# Mutations in a nanobody directed at a Maritimibacter DUF1801 protein

The site on the target, a DUF1801 domain-containing protein from Maritimibacter, posed a mixed chemical problem. Aromatic and aliphatic side chains lay among basic residues, serines and loop backbone, so a binder had to cover nonpolar surface while satisfying the polar groups beside it.

Target sequence: MSMPDPHTEYLARLPADQCAALTALSARIRTRLPRAEACISYAMPAFRVTSSTGKPAIAAGFAAFTRHLGFYPFSGSIVPQLAPRLAKAGFKTSKSGVTFTPGHPLPDWALDDLIRLRLAEIG

Starting nanobody: QVQLVESGGGLVQSGDSLRLSCTASGRDFEDLAMGWYRQAPGKRRELVADIATKSLIIYADSVKGRFTISRDNTKDTVYLQMNSLKPEDTAVYYCNAIDYDEMEDYWGKGTQVTVSS

Folding the sequences together gives this model.
Amino acid sequence: MSMPDPHTEYLARLPADQCAALTALSARIRTRLPRAEACISYAMPAFRVTSSTGKPAIAAGFAAFTRHLGFYPFSGSIVPQLAPRLAKAGFKTSKSGVTFTPGHPLPDWALDDLIRLRLAEIG
Amino acid sequence: QVQLVESGGGLVQSGDSLRLSCTASGRDFEDLAMGWYRQAPGKRRELVADIATKSLIIYADSVKGRFTISRDNTKDTVYLQMNSLKPEDTAVYYCNAIDYDEMEDYWGKGTQVTVSS
Repeated sequence: MSMPDPHTEYLARLPADQCAALTALSARIRTRLPRAEACISYAMPAFRVTSSTGKPAIAAGFAAFTRHLGFYPFSGSIVPQLAPRLAKAGFKTSKSGVTFTPGHPLPDWALDDLIRLRLAEIG
Repeated sequence: QVQLVESGGGLVQSGDSLRLSCTASGRDFEDLAMGWYRQAPGKRRELVADIATKSLIIYADSVKGRFTISRDNTKDTVYLQMNSLKPEDTAVYYCNAIDYDEMEDYWGKGTQVTVSS
């Protein structure tokens, strides 16, 4: 028995601007992770990949909040490496996430670097 | 560091209602995804309801239509309204918070709900 796509239902419940922004982000993540499986992890839409040794791992996830959106590489060691550059580009960061809004989406270099560094951790 | 304090559990009869409360401290409540889980003796802890925002609510199939989760960000509190309680709802109910900034989850100590037939 197949289950509904958990990203679709999650996104459909959001306000229109957040739904559009995260739908676009999801497509940009899928381009970078074409073989990842969509799932829910930590109550957020996420992407599971398989390491070179066959171990499953979450490579990326995103979530909506009342006044912002978040992108999460599922690691406490990646965002700090990029934090100065992200701050110069106008993005608030935490240990594990990057905050953005529908009107100020993450640039390609940020997605590229966040995902690349996480895939390197996963192996 | 997030601390969670549950209240509202107790012993009730089948068909009764209870309202559980969970107050969070130590972080901006608006940034936390909140949920309720339960664990009956000899069973795994299972999701009851989860609320990230007012529009992002998930219920376990077994409680849909009977339980309602809500949150009041001005009081840093999440609620679980449990109506039409059944003996099968007997469990310890745990409040859960997810702090996405740290990618950490936190649990309360739990509150016992016992539903007699």

All structures and binding outcomes were computed, and none came from experiment. Residues are numbered sequentially along each chain, not by an antibody scheme. Each candidate was made by mutating the current lead, initially the starting nanobody, and was compared with it.

(1) The first candidate combined Asp31Asn in CDR1 with Tyr100Pro in CDR3. Asp31 had grazed target Phe65, while Tyr100 had hydrogen-bonded to the backbone of target Tyr42 and nestled against Tyr42, Met44, Phe65 and Tyr72. The result was a probable impairment of binding, and the pair was dropped. No reliable complex could be modelled. Proline removes the aromatic ring and constrains the backbone, a plausible cause, although the mutations were not separated.

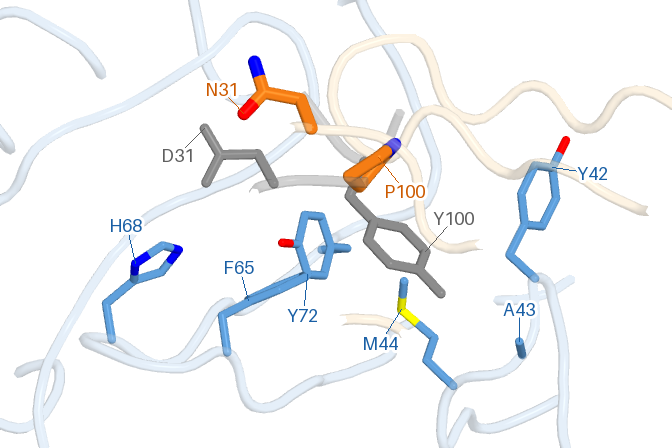
Tyr100Pro and Asp31Asn, with old side chains gray and new ones orange, near target Tyr42, Met44, Phe65 and Tyr72 in blue. Each close-up shows one of several predicted models, with close polar atoms joined by dashes; the discussion ignores those that don't recur across predictions.

(2) Ala52Leu in CDR2 was paired with Met103Leu in CDR3. Ala52 had lacked a stable contact, whereas Met103 had lain against target Tyr42, Met44, Tyr72 and Ser96. The predicted interaction benefited, and this candidate became the current lead. Leu52 reached target Phe65, while Leu103 met Tyr42 and Phe74 and made a backbone hydrogen bond to Tyr42. Either leucine, or both, may have improved the fit against these rings.

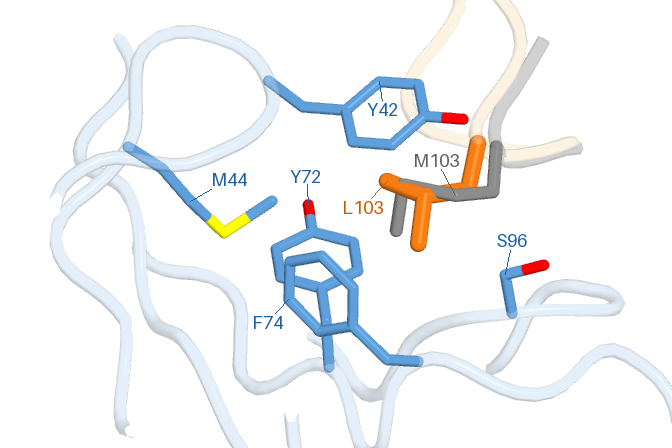
Met103Leu with target Tyr42, Met44, Tyr72, Phe74 and Ser96.

(3) Glu104Tyr replaced a CDR3 residue that had only brushed target Tyr42. Predicted affinity was roughly conserved, and the current lead was kept. The tyrosine made equally marginal contact, apparently gaining little from its ring. Elsewhere, binder Asp61 came near the similarly charged target Glu9.

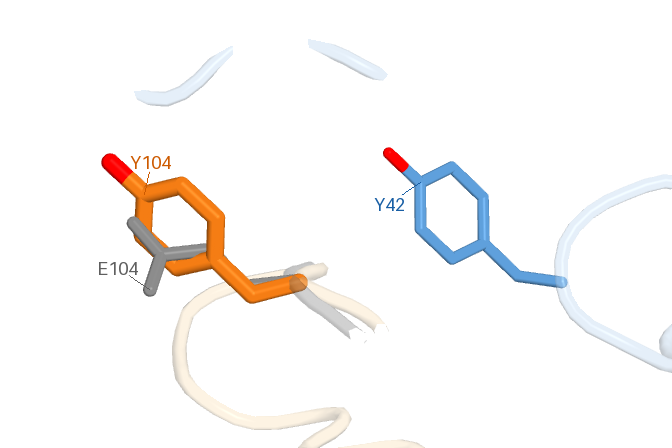
Glu104Tyr beside target Tyr42.

(4) Leu52Ile and Leu103Val changed the leucine on target Phe65 and the one on Tyr42 and Phe74. Computed binding was sharply down against the current lead, so both leucines stayed. The model gave no dependable placement of the binder. Both replacements branch close to the backbone and may have reached the rings poorly, but their separate effects were unknown.

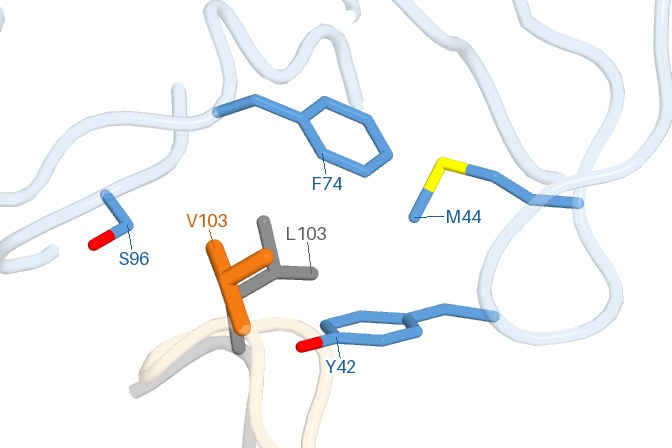
Leu103Val with target Tyr42, Met44, Phe74 and Ser96.

(5) Ala33Arg lengthened a CDR1 side chain that had made no consistent contact. The candidate came out ahead in the predictions and became the current lead. Arg33 packed against target Ala43, and binder Asp101 gained a backbone hydrogen bond to target Ser94. No salt bridge appeared, suggesting that reach mattered more than charge.

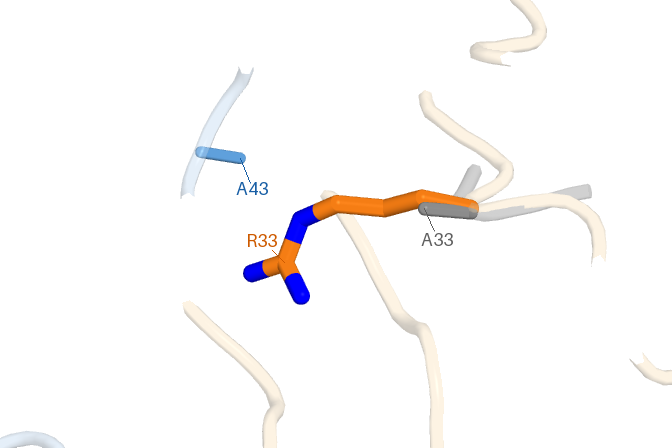
Ala33Arg beside target Ala43.

(6) Ser55Asn and Leu56Met were introduced together in CDR2. Ser55 had skimmed target Arg13 and Pro15, and Leu56 had rested on Tyr10 and Leu14. Affinity was expected to decrease, and neither was retained. Asn55 found no steady partner, while Met56 kept those of leucine. Binder Thr53 left target Phe65 and binder Asp105 met target Tyr42, hinting at a less favorable seating of the loops.

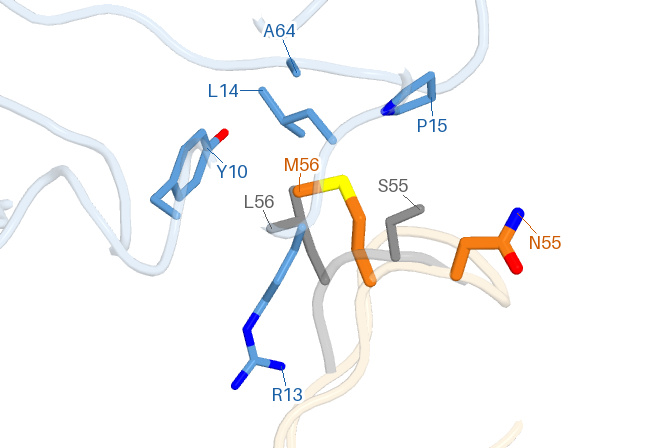
Leu56Met and Ser55Asn with target Tyr10, Arg13, Leu14 and Pro15.

(7) Asp31Leu put a hydrophobic side chain where aspartate had lightly touched target Phe65 and His68. Impaired binding was the predicted result, and the mutation was discarded. Leu31 made no lasting contact, so hydrophobicity alone seemed insufficient to engage Phe65 from here.

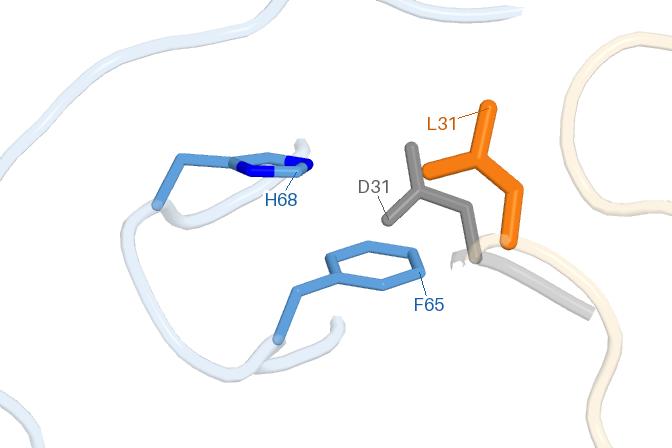
Asp31Leu near target Phe65 and His68.

(8) Asp31Arg reversed the charge at the same position, on the fringe of target Phe65 and His68. The modelled interaction suffered, and Asp31 stayed. Arg31 did not settle on the target, and binder Thr53 and Leu56 lost their contacts with target Phe65 and Tyr10, respectively. Binder Asp105 reached target Tyr42, while binder Lys64 formed a salt bridge with target Glu9 but approached the positive Arg13. This rearrangement apparently cost more than it returned.

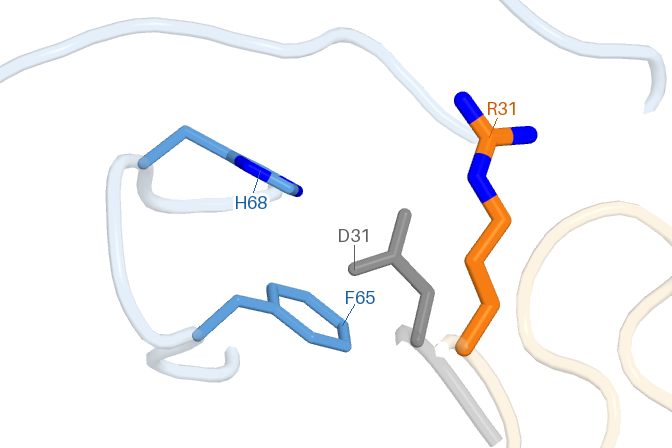
Asp31Arg near target Phe65 and His68.

(9) Asp101Asn neutralized a CDR3 residue that had packed against target Ser94 and made backbone hydrogen bonds to Ser94 and Ser96. Predicted affinity was compromised, and the current lead stood. Asn101 kept the Ser94 contacts and the main-chain pairing with Ser96, but lost a further bond to Ser96. The carboxylate may have helped position the loop, though the contacts changed little.

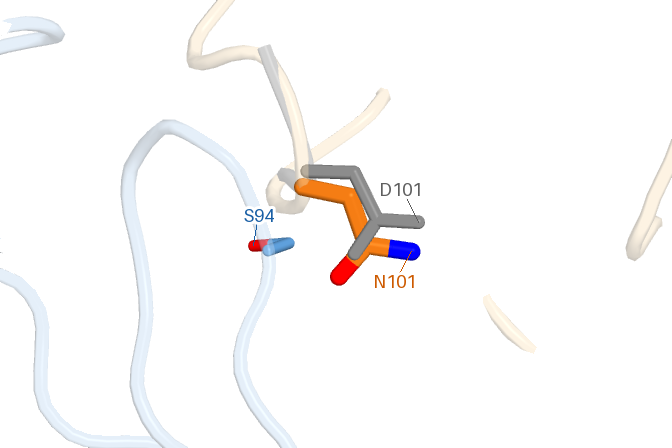
Asp101Asn beside target Ser94.

(10) Ser55Tyr enlarged the CDR2 residue that had just reached target Arg13 and Pro15. Computed binding was up on the current lead, and the mutation was carried forward. Tyr55 lay against Pro15, and the favorable packing of aromatic rings on proline offered a likely explanation.

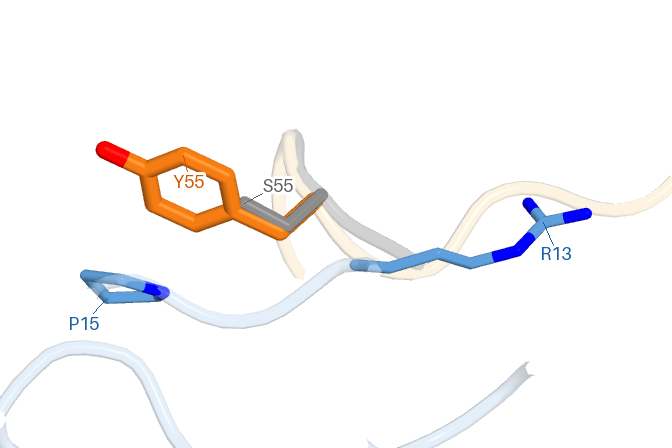
Ser55Tyr with target Arg13 and Pro15.

(11) Glu104Phe replaced the glutamate at the edge of target Tyr42. The candidate was predicted to be about level with the current lead and was not adopted. Like tyrosine before it, phenylalanine only grazed Tyr42, consistent with a peripheral position.

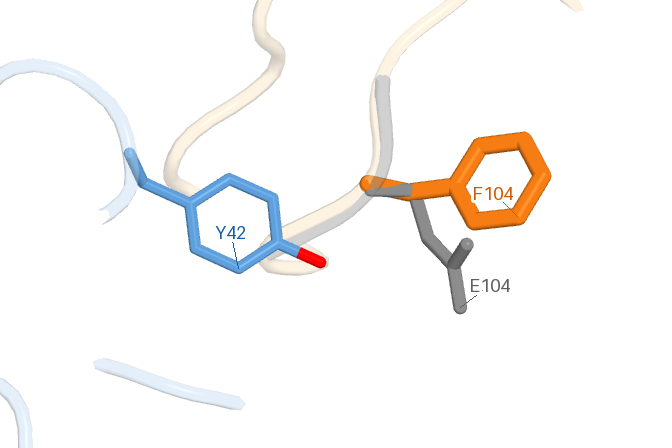
Glu104Phe beside target Tyr42.

(12) Leu56Met was made alone, at a leucine now packed against target Tyr10, Leu14 and Ala64. Affinity was expected to fall steeply, so Leu56 remained. Methionine touched the same residues, although binder Asp31 lost its packing with target Phe65. The contacts did not account for so large an effect; branched leucine may have fitted this patch better than flexible methionine.

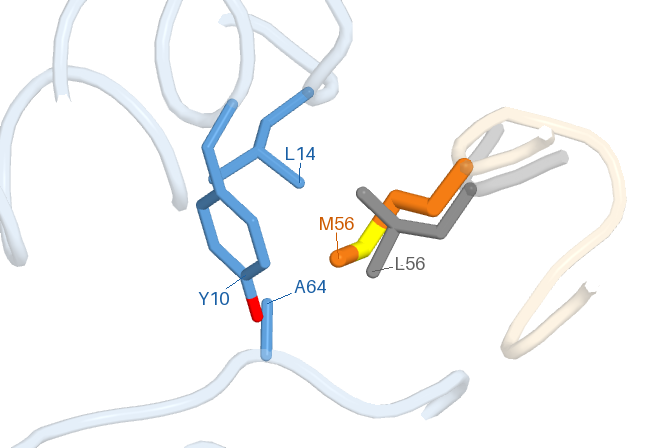
Leu56Met with target Tyr10, Leu14 and Ala64.

(13) Ile58Asn placed an amide at a CDR2 position with no regular target contact. The prediction was a probable improvement in binding, giving a new current lead. Asn58 hydrogen-bonded to target Arg13, presumably offering the arginine an acceptor that isoleucine's side chain lacked.

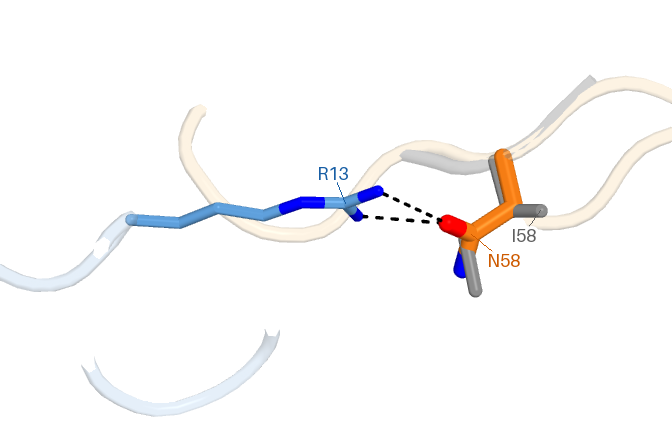
Ile58Asn beside target Arg13.

(14) Glu102Leu altered a CDR3 residue that had packed against target Lys95, formed a salt bridge with it and made a backbone hydrogen bond to Ser96. The modelled interaction was essentially unaffected, and Glu102 was kept. Leucine preserved everything but the salt bridge, suggesting that the charge pair added little net benefit.

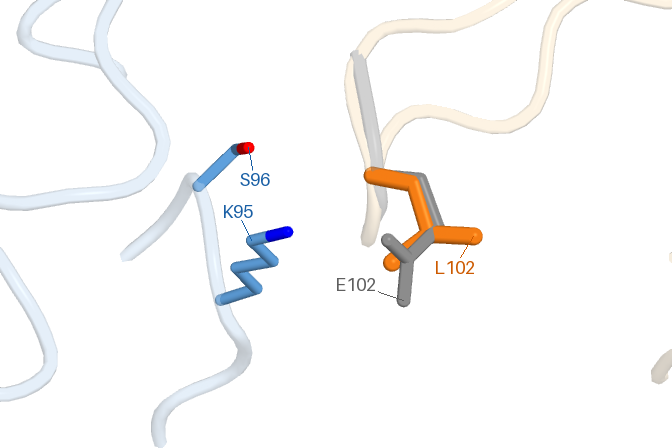
Glu102Leu with target Lys95 and Ser96.

(15) Tyr100Glu replaced the tyrosine that had sat among target Tyr42, Met44, Phe65 and Tyr72 and bonded to the Tyr42 backbone. Predicted affinity was severely compromised, and the candidate was set aside. Glu100 retained only Met44 and Phe65, and binder Ile98 left target Tyr42. Binder Asp101 gained a hydrogen bond to target Tyr72 but lost its Ser94 packing and main-chain pairing with Ser96. A carboxylate probably suited this largely nonpolar cluster poorly and unsettled CDR3.

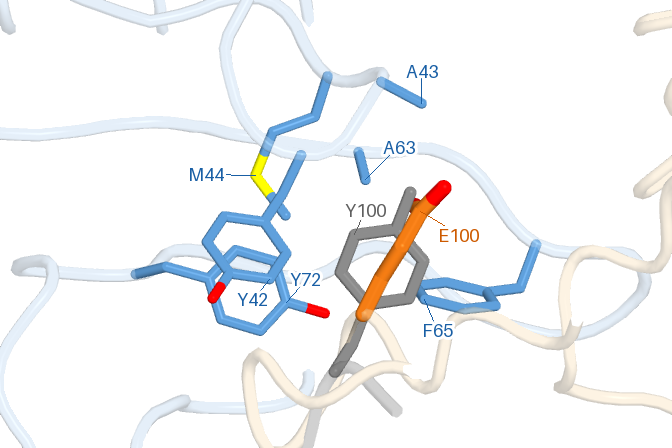
Tyr100Glu with target Tyr42, Met44, Phe65 and Tyr72.

(16) Asp31Ala accompanied Asp101Leu. Asp31 had been resting on target Phe65, while Asp101 had touched Ser94 and bonded through its backbone to Ser94 and Ser96. Computed binding was down against the current lead, and both aspartates stayed. Ala31 scarcely reached Phe65, whereas Leu101 kept the old contacts. Binder Leu103 gained target Tyr72, and binder Glu102 lost its salt bridge to target Lys95. Either mutation could have been responsible, since replacing each aspartate alone had also fared worse.

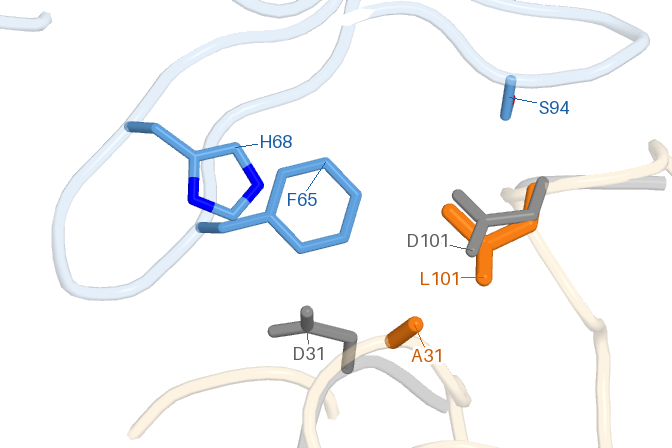
Asp101Leu and Asp31Ala with target Phe65, His68 and Ser94.

(17) Glu30Asp shortened a CDR1 side chain in glancing contact with target Thr66. Affinity was expected to stay about the same, and the current lead was retained. Asp30 had no persistent partner, so the original contact probably mattered little.

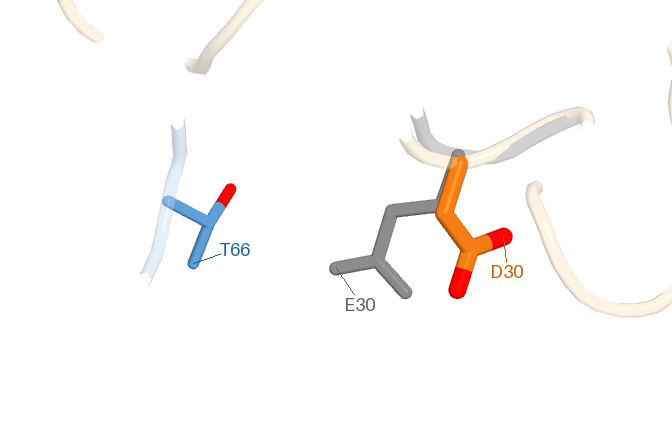
Glu30Asp near target Thr66.

The best design overall was candidate 13, carrying Ala33Arg, Ala52Leu, Ser55Tyr, Ile58Asn and Met103Leu. It was predicted to bind far better than the starting nanobody, with a confidently modelled interface.

Final sequence: QVQLVESGGGLVQSGDSLRLSCTASGRDFEDLRMGWYRQAPGKRRELVADILTKYLINYADSVKGRFTISRDNTKDTVYLQMNSLKPEDTAVYYCNAIDYDELEDYWGKGTQVTVSS

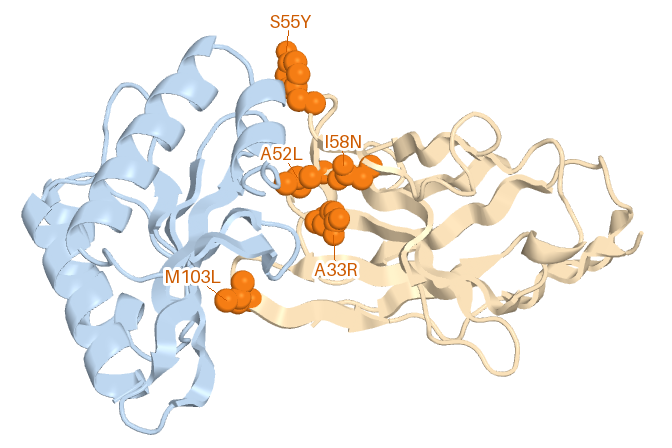
The final complex, with the target pale blue, the binder pale orange and side chains that differ from the start as orange spheres.

The predictions favored a binder that covered the target's aromatic cluster with tyrosine at position 100 and leucines at 52 and 103 (assessed only as a pair), supported by Thr53 and Ile98. They also favored leucine at 56 against target Tyr10 and Leu14, tyrosine at 55 against Pro15, an amide at 58 for Arg13, and arginine at 33 reaching Ala43. Backbone hydrogen bonds joined binder Ile57 to target Arg13, and CDR3 to target Ser94 and Ser96. Aspartate was preferred at binder positions 31 and 101, while the mutations tried at 30, 102 and 104 made little difference. The changes most strongly disfavored were glutamate at 100, methionine at 56, and isoleucine at 52 combined with valine at 103.